Student: The target is acyl carrier protein from Thermotogae: MEKTSTIQEKVISVVADCLGMEAGEISGNSRFIEDLGADSLDLVDLVMELEDKFEVQISDSQASSFRTIDDVVKFISTLDEK

The starting antibody Fv, numbered sequentially along each chain, is: VH: QVQLQESGPGLVKPSETLSLTCTVSGFSSTNLQVHWVRQAPGKGLEWLGVILGKTFTIYNTPFTSRLTISVDTSKNQFSLKLSSVTAADTAVYYCARKAYRGKYHWGQGTLVTVSS VL: EIVLTQSPDFQSVTPKEKVTITCRASQSIGTLLHWYQQKPDQSPKLLIKHASTLMSGIPSRFSGSGSGTDFTLTINSLEAEDAATYYCQQVLGPVRTFGQGTKLEIK

Backbone model:
């Protein structure tokens, strides 16, 4: 695939795979717990998969602040700008 | 479709290490989340810990100094080691794998008796 | 540690009656509570996830409700095969905890 996916598209793909959902069911304002049905260990799994996908480290403090897809996208976007 | 089988010795002497293996067979996903739960005879369920991926573990507080959970991903084989056992560690031990959509696949359990 | 206290510990019930089991958490856990059924000599079986979502294959006579600290499992019109021990489990904390269990027997 030569097209460059947006950070949001990549985050949604990881989340969809981890939670067994289709990417079309997920939007930037989707809440992990209330809308996507994640529990605390699902969130740990998601963080681990995001770290792998984006080749970054995500602290426990930062991970605990993620409530929506947009929260993750914002964090990842900040790292790319540096 | 996915099946889990616990195995290990049925009898362990006090002060020794309890060692169990959980083998996961069937179609596997990339999401490897395996929990260990035990149940003393006639008692309730007690969560011991979980392993995520290859090395990330979380243990229930009373077990942090005695419990080790690990995995051999090439064999889909999960291990539990509990050191310095006493009679209070006598229980049926279960492994359970979390699957997609929040489903869990449980092994049938294996009884471990701690006795001289 | 998040402590879950179930009530009652034991209940003897008549078939076709409505049964209610409660689970109270020591702190708010939102809706992050599961209900399990365990029959004698069997592994636990997940009935309800996230307080109210019935798992595939579970009879519709089972339902769950609640949020925060107070949760209820309801069996509408009890069947003989529902004789079992029921456990709640919180999934808010990475360290999971179970309630002490509620045993249902048929009169």

Tutor: Every structure and binding verdict here comes from computation, not experiment.

Student: What happens with light-chain L32I, V91I and L92N?

Tutor: Light-chain L32 rests against target I33, V91 touches target D39, and both V91 and L92 hydrogen-bond to target S40 through their backbones. Predicted binding is reduced, so the starting design remains the baseline. The mutant cannot be placed reliably, leaving the cause unclear.

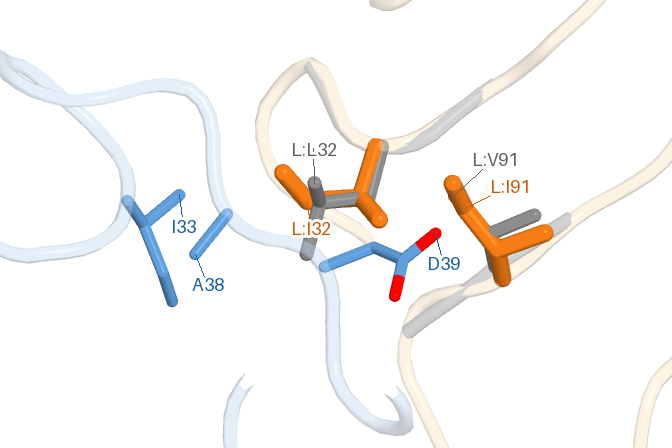
Light-chain V91I and L32I are overlaid on the earlier pose near target I33, A38 and D39, with old side chains gray, new ones orange and target residues blue. In every panel, a dashed line is a polar contact in that particular model; some don't hold up in repeat predictions, and the text doesn't count them.

Student: What about heavy-chain K98H with light-chain R96M?

Tutor: Heavy-chain K98 forms salt bridges with target D39 and D42. Light-chain R96 pairs with target D39, hydrogen-bonds to S40 and touches L41. This mutant comes out behind in the prediction and is dropped. Its pose is uncertain, but removing positive charges beside those aspartates is probably costly.

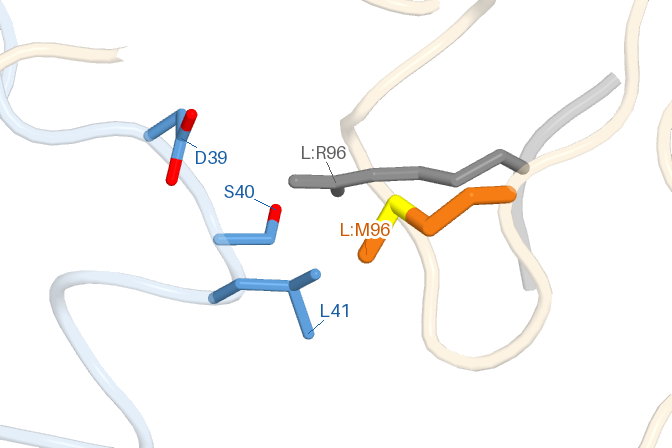
Light-chain R96M is shown with target D39, S40 and L41.

Student: And heavy-chain F56N and Y100F with light-chain V91I and R96S?

Tutor: Heavy-chain F56 covers target V44 and M48, while Y100 meets target G20. The light-chain pair holds target D39 and S40, with R96 also reaching L41. Predicted binding is sharply reduced, and the baseline stays. No dependable pose emerges, though losing both a hydrophobic ring and a salt-bridging arginine could explain the drop.

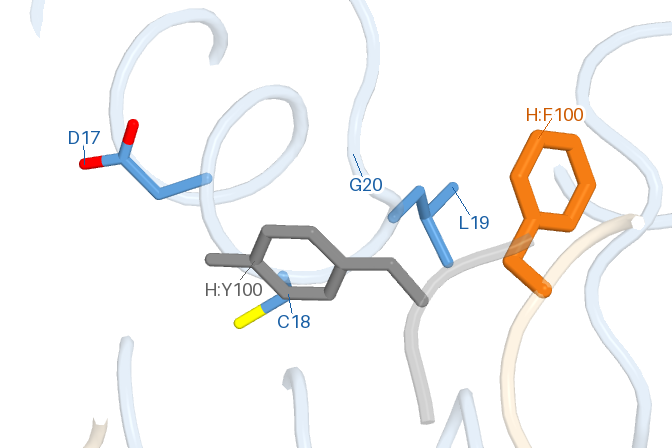
Heavy-chain Y100F is overlaid on the earlier pose beside target D17, C18, L19 and G20.

Student: How do heavy-chain H35W and V50M fare?

Tutor: H35 only grazes target L41, while V50 sits against it. The pair comes out far behind in the prediction and is discarded. The new contacts are unknown, but two larger side chains may crowd that leucine.

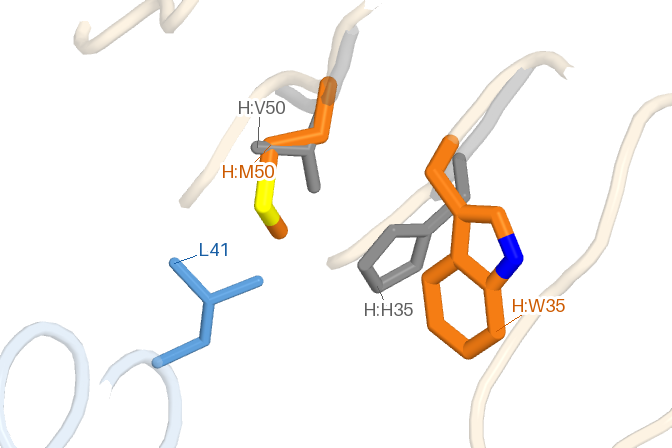
Heavy-chain V50M and H35W are overlaid on the earlier pose around target L41.

Student: What does heavy-chain T30S do?

Tutor: T30 has no lasting contact with the target. Predicted binding is essentially unchanged, so the baseline keeps threonine. Serine makes no lasting contact either, suggesting that the missing methyl group matters little.

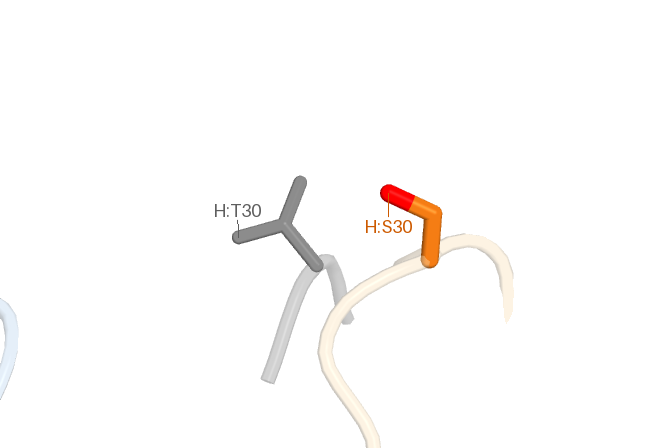
Heavy-chain T30S is shown with the old binder overlaid on the new pose and no target residue near enough to draw.

Student: What about heavy-chain V50I and L52M with light-chain R96G?

Tutor: Heavy-chain V50 and L52 touch target L41 and V44 respectively, and light-chain R96 engages target D39, S40 and L41. These swaps are expected to reduce affinity greatly and are not kept. The binding arrangement is unresolved. I suspect the glycine, which removes the arginine side chain entirely, but its effect is not isolated.

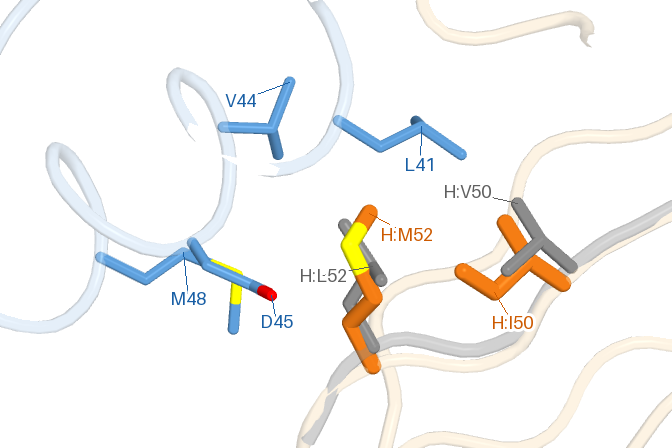
Heavy-chain L52M and V50I are overlaid on the earlier pose near target L41, V44, D45 and M48.

Student: And heavy-chain R101Y with light-chain G93S?

Tutor: Heavy-chain R101 brushes target L19, G20 and E25, and the light-chain G93 backbone hydrogen-bonds to target S40. Predicted binding is improved, making this the baseline.

The tyrosine lies against target M21 and E25 and hydrogen-bonds to E25. Light-chain S93 keeps the backbone bond, and its neighbor P94 now touches target S40. A ring with a hydroxyl plausibly suits the mixed methionine and glutamate surface, although either swap may contribute.

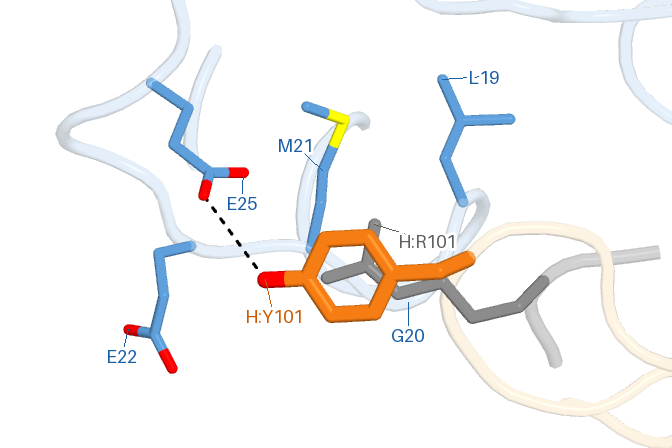
Heavy-chain R101Y is shown with target L19, G20, M21, E22 and E25.

Student: What happens with light-chain L92F alone?

Tutor: L92 bonds to target S40 through its backbone. The mutant comes out ahead in the prediction and becomes the baseline. Phenylalanine makes the same bond, so the gain belongs to this swap but the contacts do not explain it.

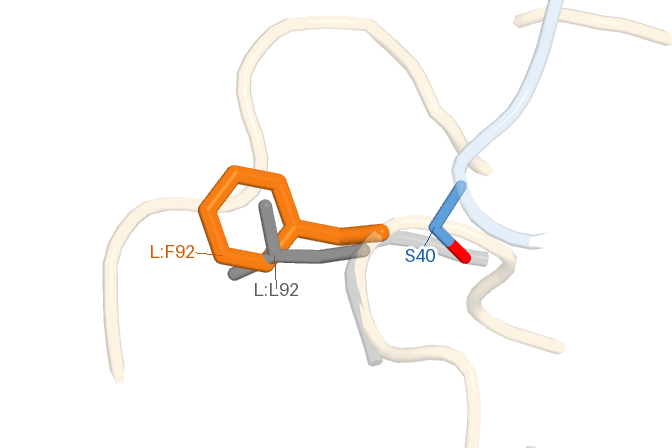
Light-chain L92F is shown beside target S40.

Student: How about heavy-chain T30S, N31R and Y100S with light-chain V95I?

Tutor: Heavy-chain N31 skims target E49, and Y100 touches target G20. Neither heavy-chain T30 nor light-chain V95 consistently reaches the target. Together the swaps are expected to enhance affinity, and all are carried forward.

Heavy-chain R31 now rests against target D17 and C18, S100 still meets target G20, and the other two remain without stable contacts. Arginine's longer reach may help, though it cannot take sole credit.

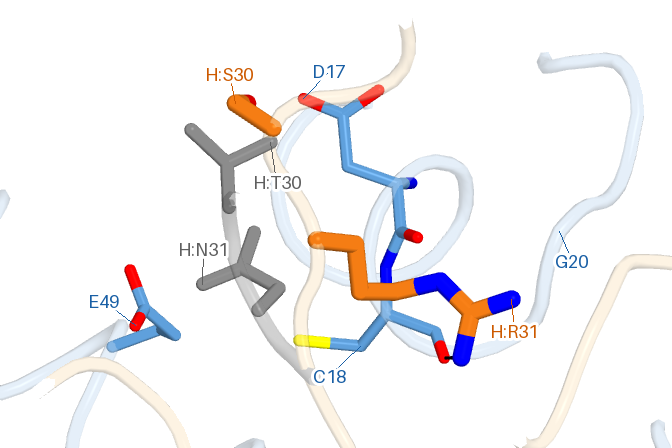
Heavy-chain N31R and T30S are shown with target D17, C18, G20 and E49.

Student: What does heavy-chain K54G do?

Tutor: K54 makes no persistent target contact. Predicted binding is about unchanged, and the baseline stands. Glycine makes none either. Heavy-chain R31 gains a salt bridge to target D45, so an extra contact need not improve the prediction.

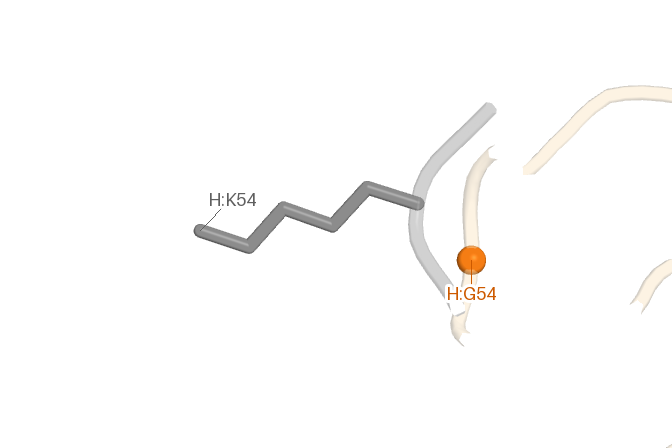
Heavy-chain K54G is shown with no target residue close enough to draw.

Student: And heavy-chain V34D, K54G and A99G together?

Tutor: None of the old residues steadily touches the target. This combination comes out ahead in the prediction and is the new baseline.

The new residues also lack steady contacts, but heavy-chain R31 bridges to target D45, and heavy-chain Q33 gains a hydrogen bond to target D42. The effect may be indirect, through loop shape. Since K54G alone gives that bridge without a gain, V34D, A99G or the combination probably matters.

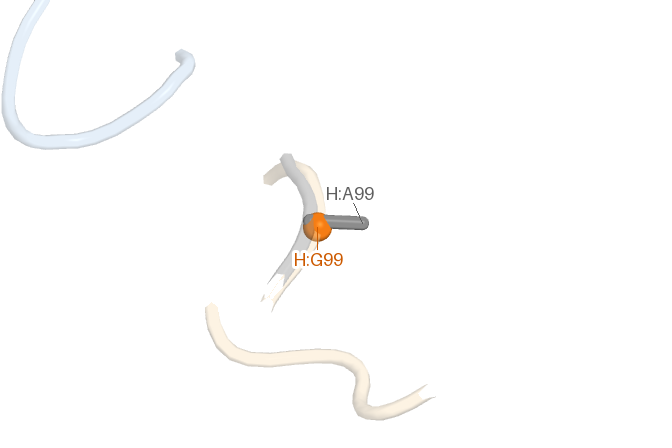
Heavy-chain A99G is shown with no target residue within drawing range.

Student: What about heavy-chain L52K and Y101V with light-chain L32K and R96M?

Tutor: In this baseline, heavy-chain L52 touches target V44, D45 and M48, while Y101 engages target M21, E25 and the E22 backbone. Light-chain L32 contacts target D39, and R96 holds target D39, S40 and L41. Predicted binding is greatly reduced, so none is kept.

There is no trustworthy pose to inspect. Adding lysines near an acidic surface apparently cannot make up for replacing these hydrophobic and polar partners.

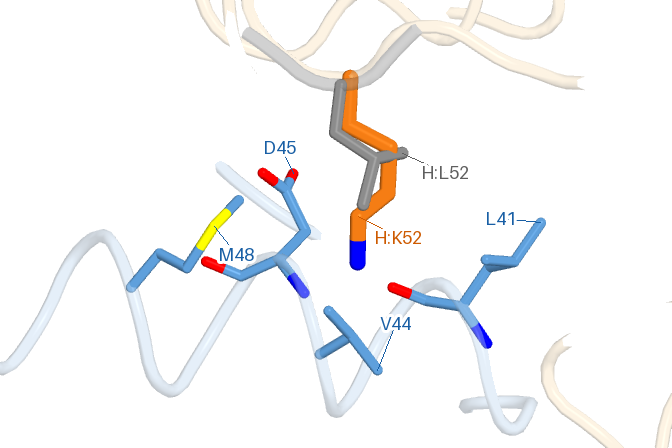
Heavy-chain L52K is overlaid on the earlier pose near target L41, V44, D45 and M48.

Student: How do heavy-chain R31N, S100H and Y101R fare with light-chain S93L?

Tutor: Heavy-chain R31 now touches target C18 and forms salt bridges with D45 and E49. Heavy-chain S100 meets target G20, and Y101 holds target M21, E22 and E25. Light-chain S93 bonds to target S40. The mutant falls behind in the prediction, leaving the baseline in place.

Heavy-chain N31 still touches target C18, N31 and H100 bond to the target backbone at D17 and G20 respectively, and R101 forms a salt bridge with target E25. Light-chain L93 retains the backbone bond. However, the bridges to target D45 and E49 disappear, as do the tyrosine's packing and the contact of heavy-chain L52 with target M48. Those losses probably outweigh the new bonds.

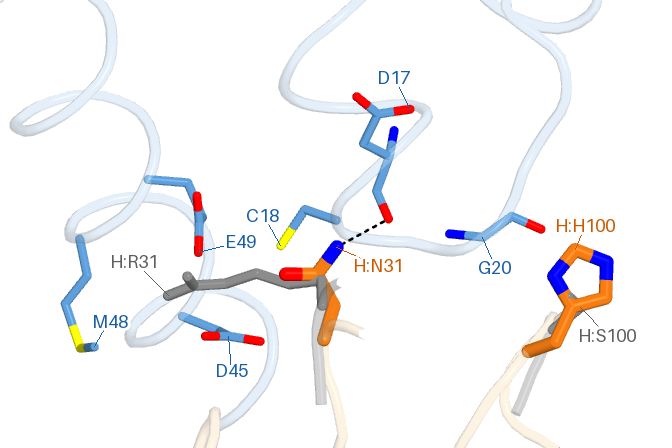
Heavy-chain R31N and S100H are shown with target D17, C18, G20, D45 and E49.

Student: And heavy-chain R31K, S100Y and Y101R with light-chain S93G?

Tutor: The starting contacts are the same: target C18, D45 and E49 for the arginine, G20 and S40 for the serines, and M21, E22 and E25 for the tyrosine. This set is expected to reduce affinity and is dropped.

Heavy-chain K31 touches the same residues but bridges only to target E49, and heavy-chain Q33 loses contact with target L41. Heavy-chain Y100 and light-chain G93 preserve their positions' contacts. Heavy-chain R101 again trades packing for a salt bridge to target E25. The pattern suggests that tyrosine suits this spot better, though no mutant tests that alone.

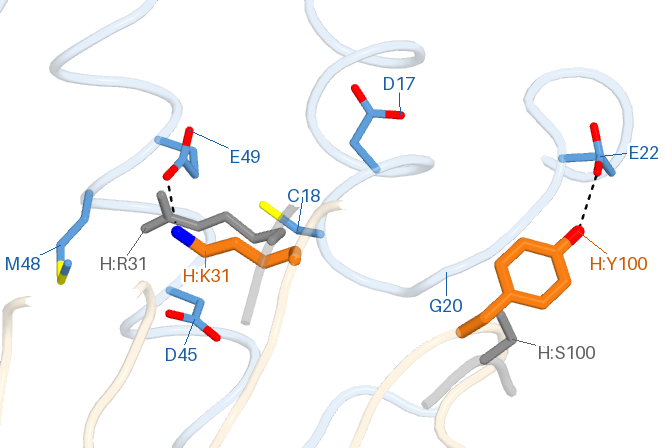
Heavy-chain R31K and S100Y are shown with target C18, G20, D45 and E49.

Student: What about heavy-chain F56S with light-chain V91I and F92D?

Tutor: Heavy-chain F56 covers target V44 and M48. Both light-chain residues bond to target S40, and V91 also touches target D39. Predicted binding is reduced, and the baseline holds.

The light-chain contacts persist, but heavy-chain S56 reaches only target M48. Lost hydrophobic cover may be responsible, as may a new negative charge near an acidic surface.

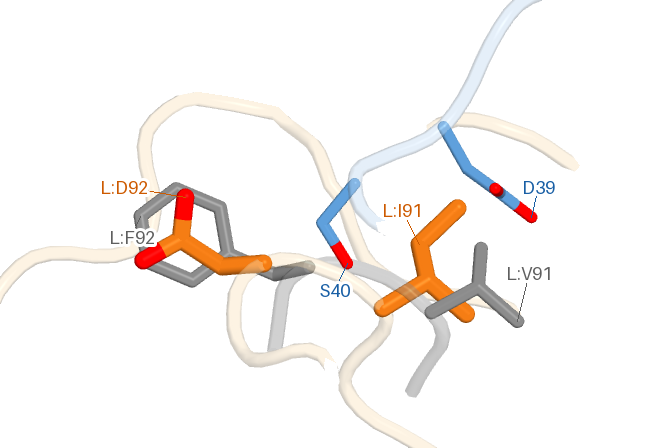
Light-chain V91I and F92D are shown with target D39 and S40.

Student: What does heavy-chain F56Y do?

Tutor: F56 lies across target V44 and M48. Predicted binding is effectively unchanged, so phenylalanine stays. Tyrosine covers both residues too, suggesting that the ring matters and the hydroxyl adds little.

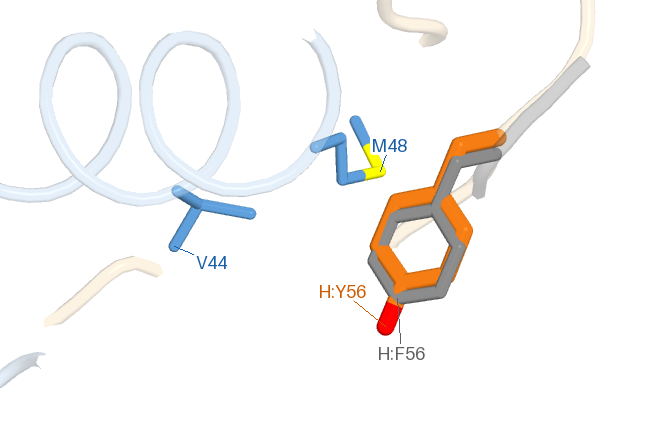
Heavy-chain F56Y is shown against target V44 and M48.

Student: Which design is best overall?

Tutor: The current baseline, which comes out far ahead of the start in the prediction and has a confidently modelled interface. It carries heavy-chain T30S, N31R, V34D, K54G, A99G, Y100S and R101Y, plus light-chain L92F, G93S and V95I.

Its sequence is: VH: QVQLQESGPGLVKPSETLSLTCTVSGFSSSRLQDHWVRQAPGKGLEWLGVILGGTFTIYNTPFTSRLTISVDTSKNQFSLKLSSVTAADTAVYYCARKGSYGKYHWGQGTLVTVSS VL: EIVLTQSPDFQSVTPKEKVTITCRASQSIGTLLHWYQQKPDQSPKLLIKHASTLMSGIPSRFSGSGSGTDFTLTINSLEAEDAATYYCQQVFSPIRTFGQGTKLEIK

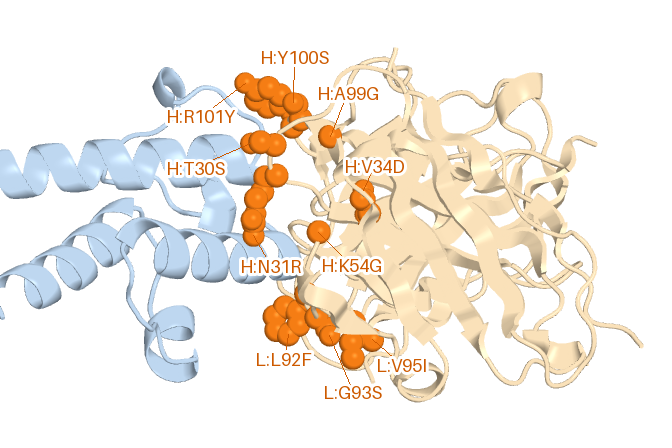
The final complex shows the target in pale blue and the binder in pale orange, with side chains that differ from the start as orange spheres.

Student: What does this target want from a binder?

Tutor: The predictions favor well-placed positive charges: heavy-chain K98 facing target D39 and D42, light-chain R96 facing D39, and heavy-chain R31 facing D45 and E49. They favor hydrophobic cover over target L41, V44 and M48, supplied by heavy-chain V50, L52 and an aromatic ring at 56. They also favor heavy-chain Y101 against target M21 and E25, and backbone bonds from light-chain 91 to 93 to target S40, with phenylalanine at 92.

The warnings come from combined swaps, so individual blame is uncertain. Still, the predictions argue against removing those positive charges, crowding target L41, or making the hydrophobic contacts small and polar or charged.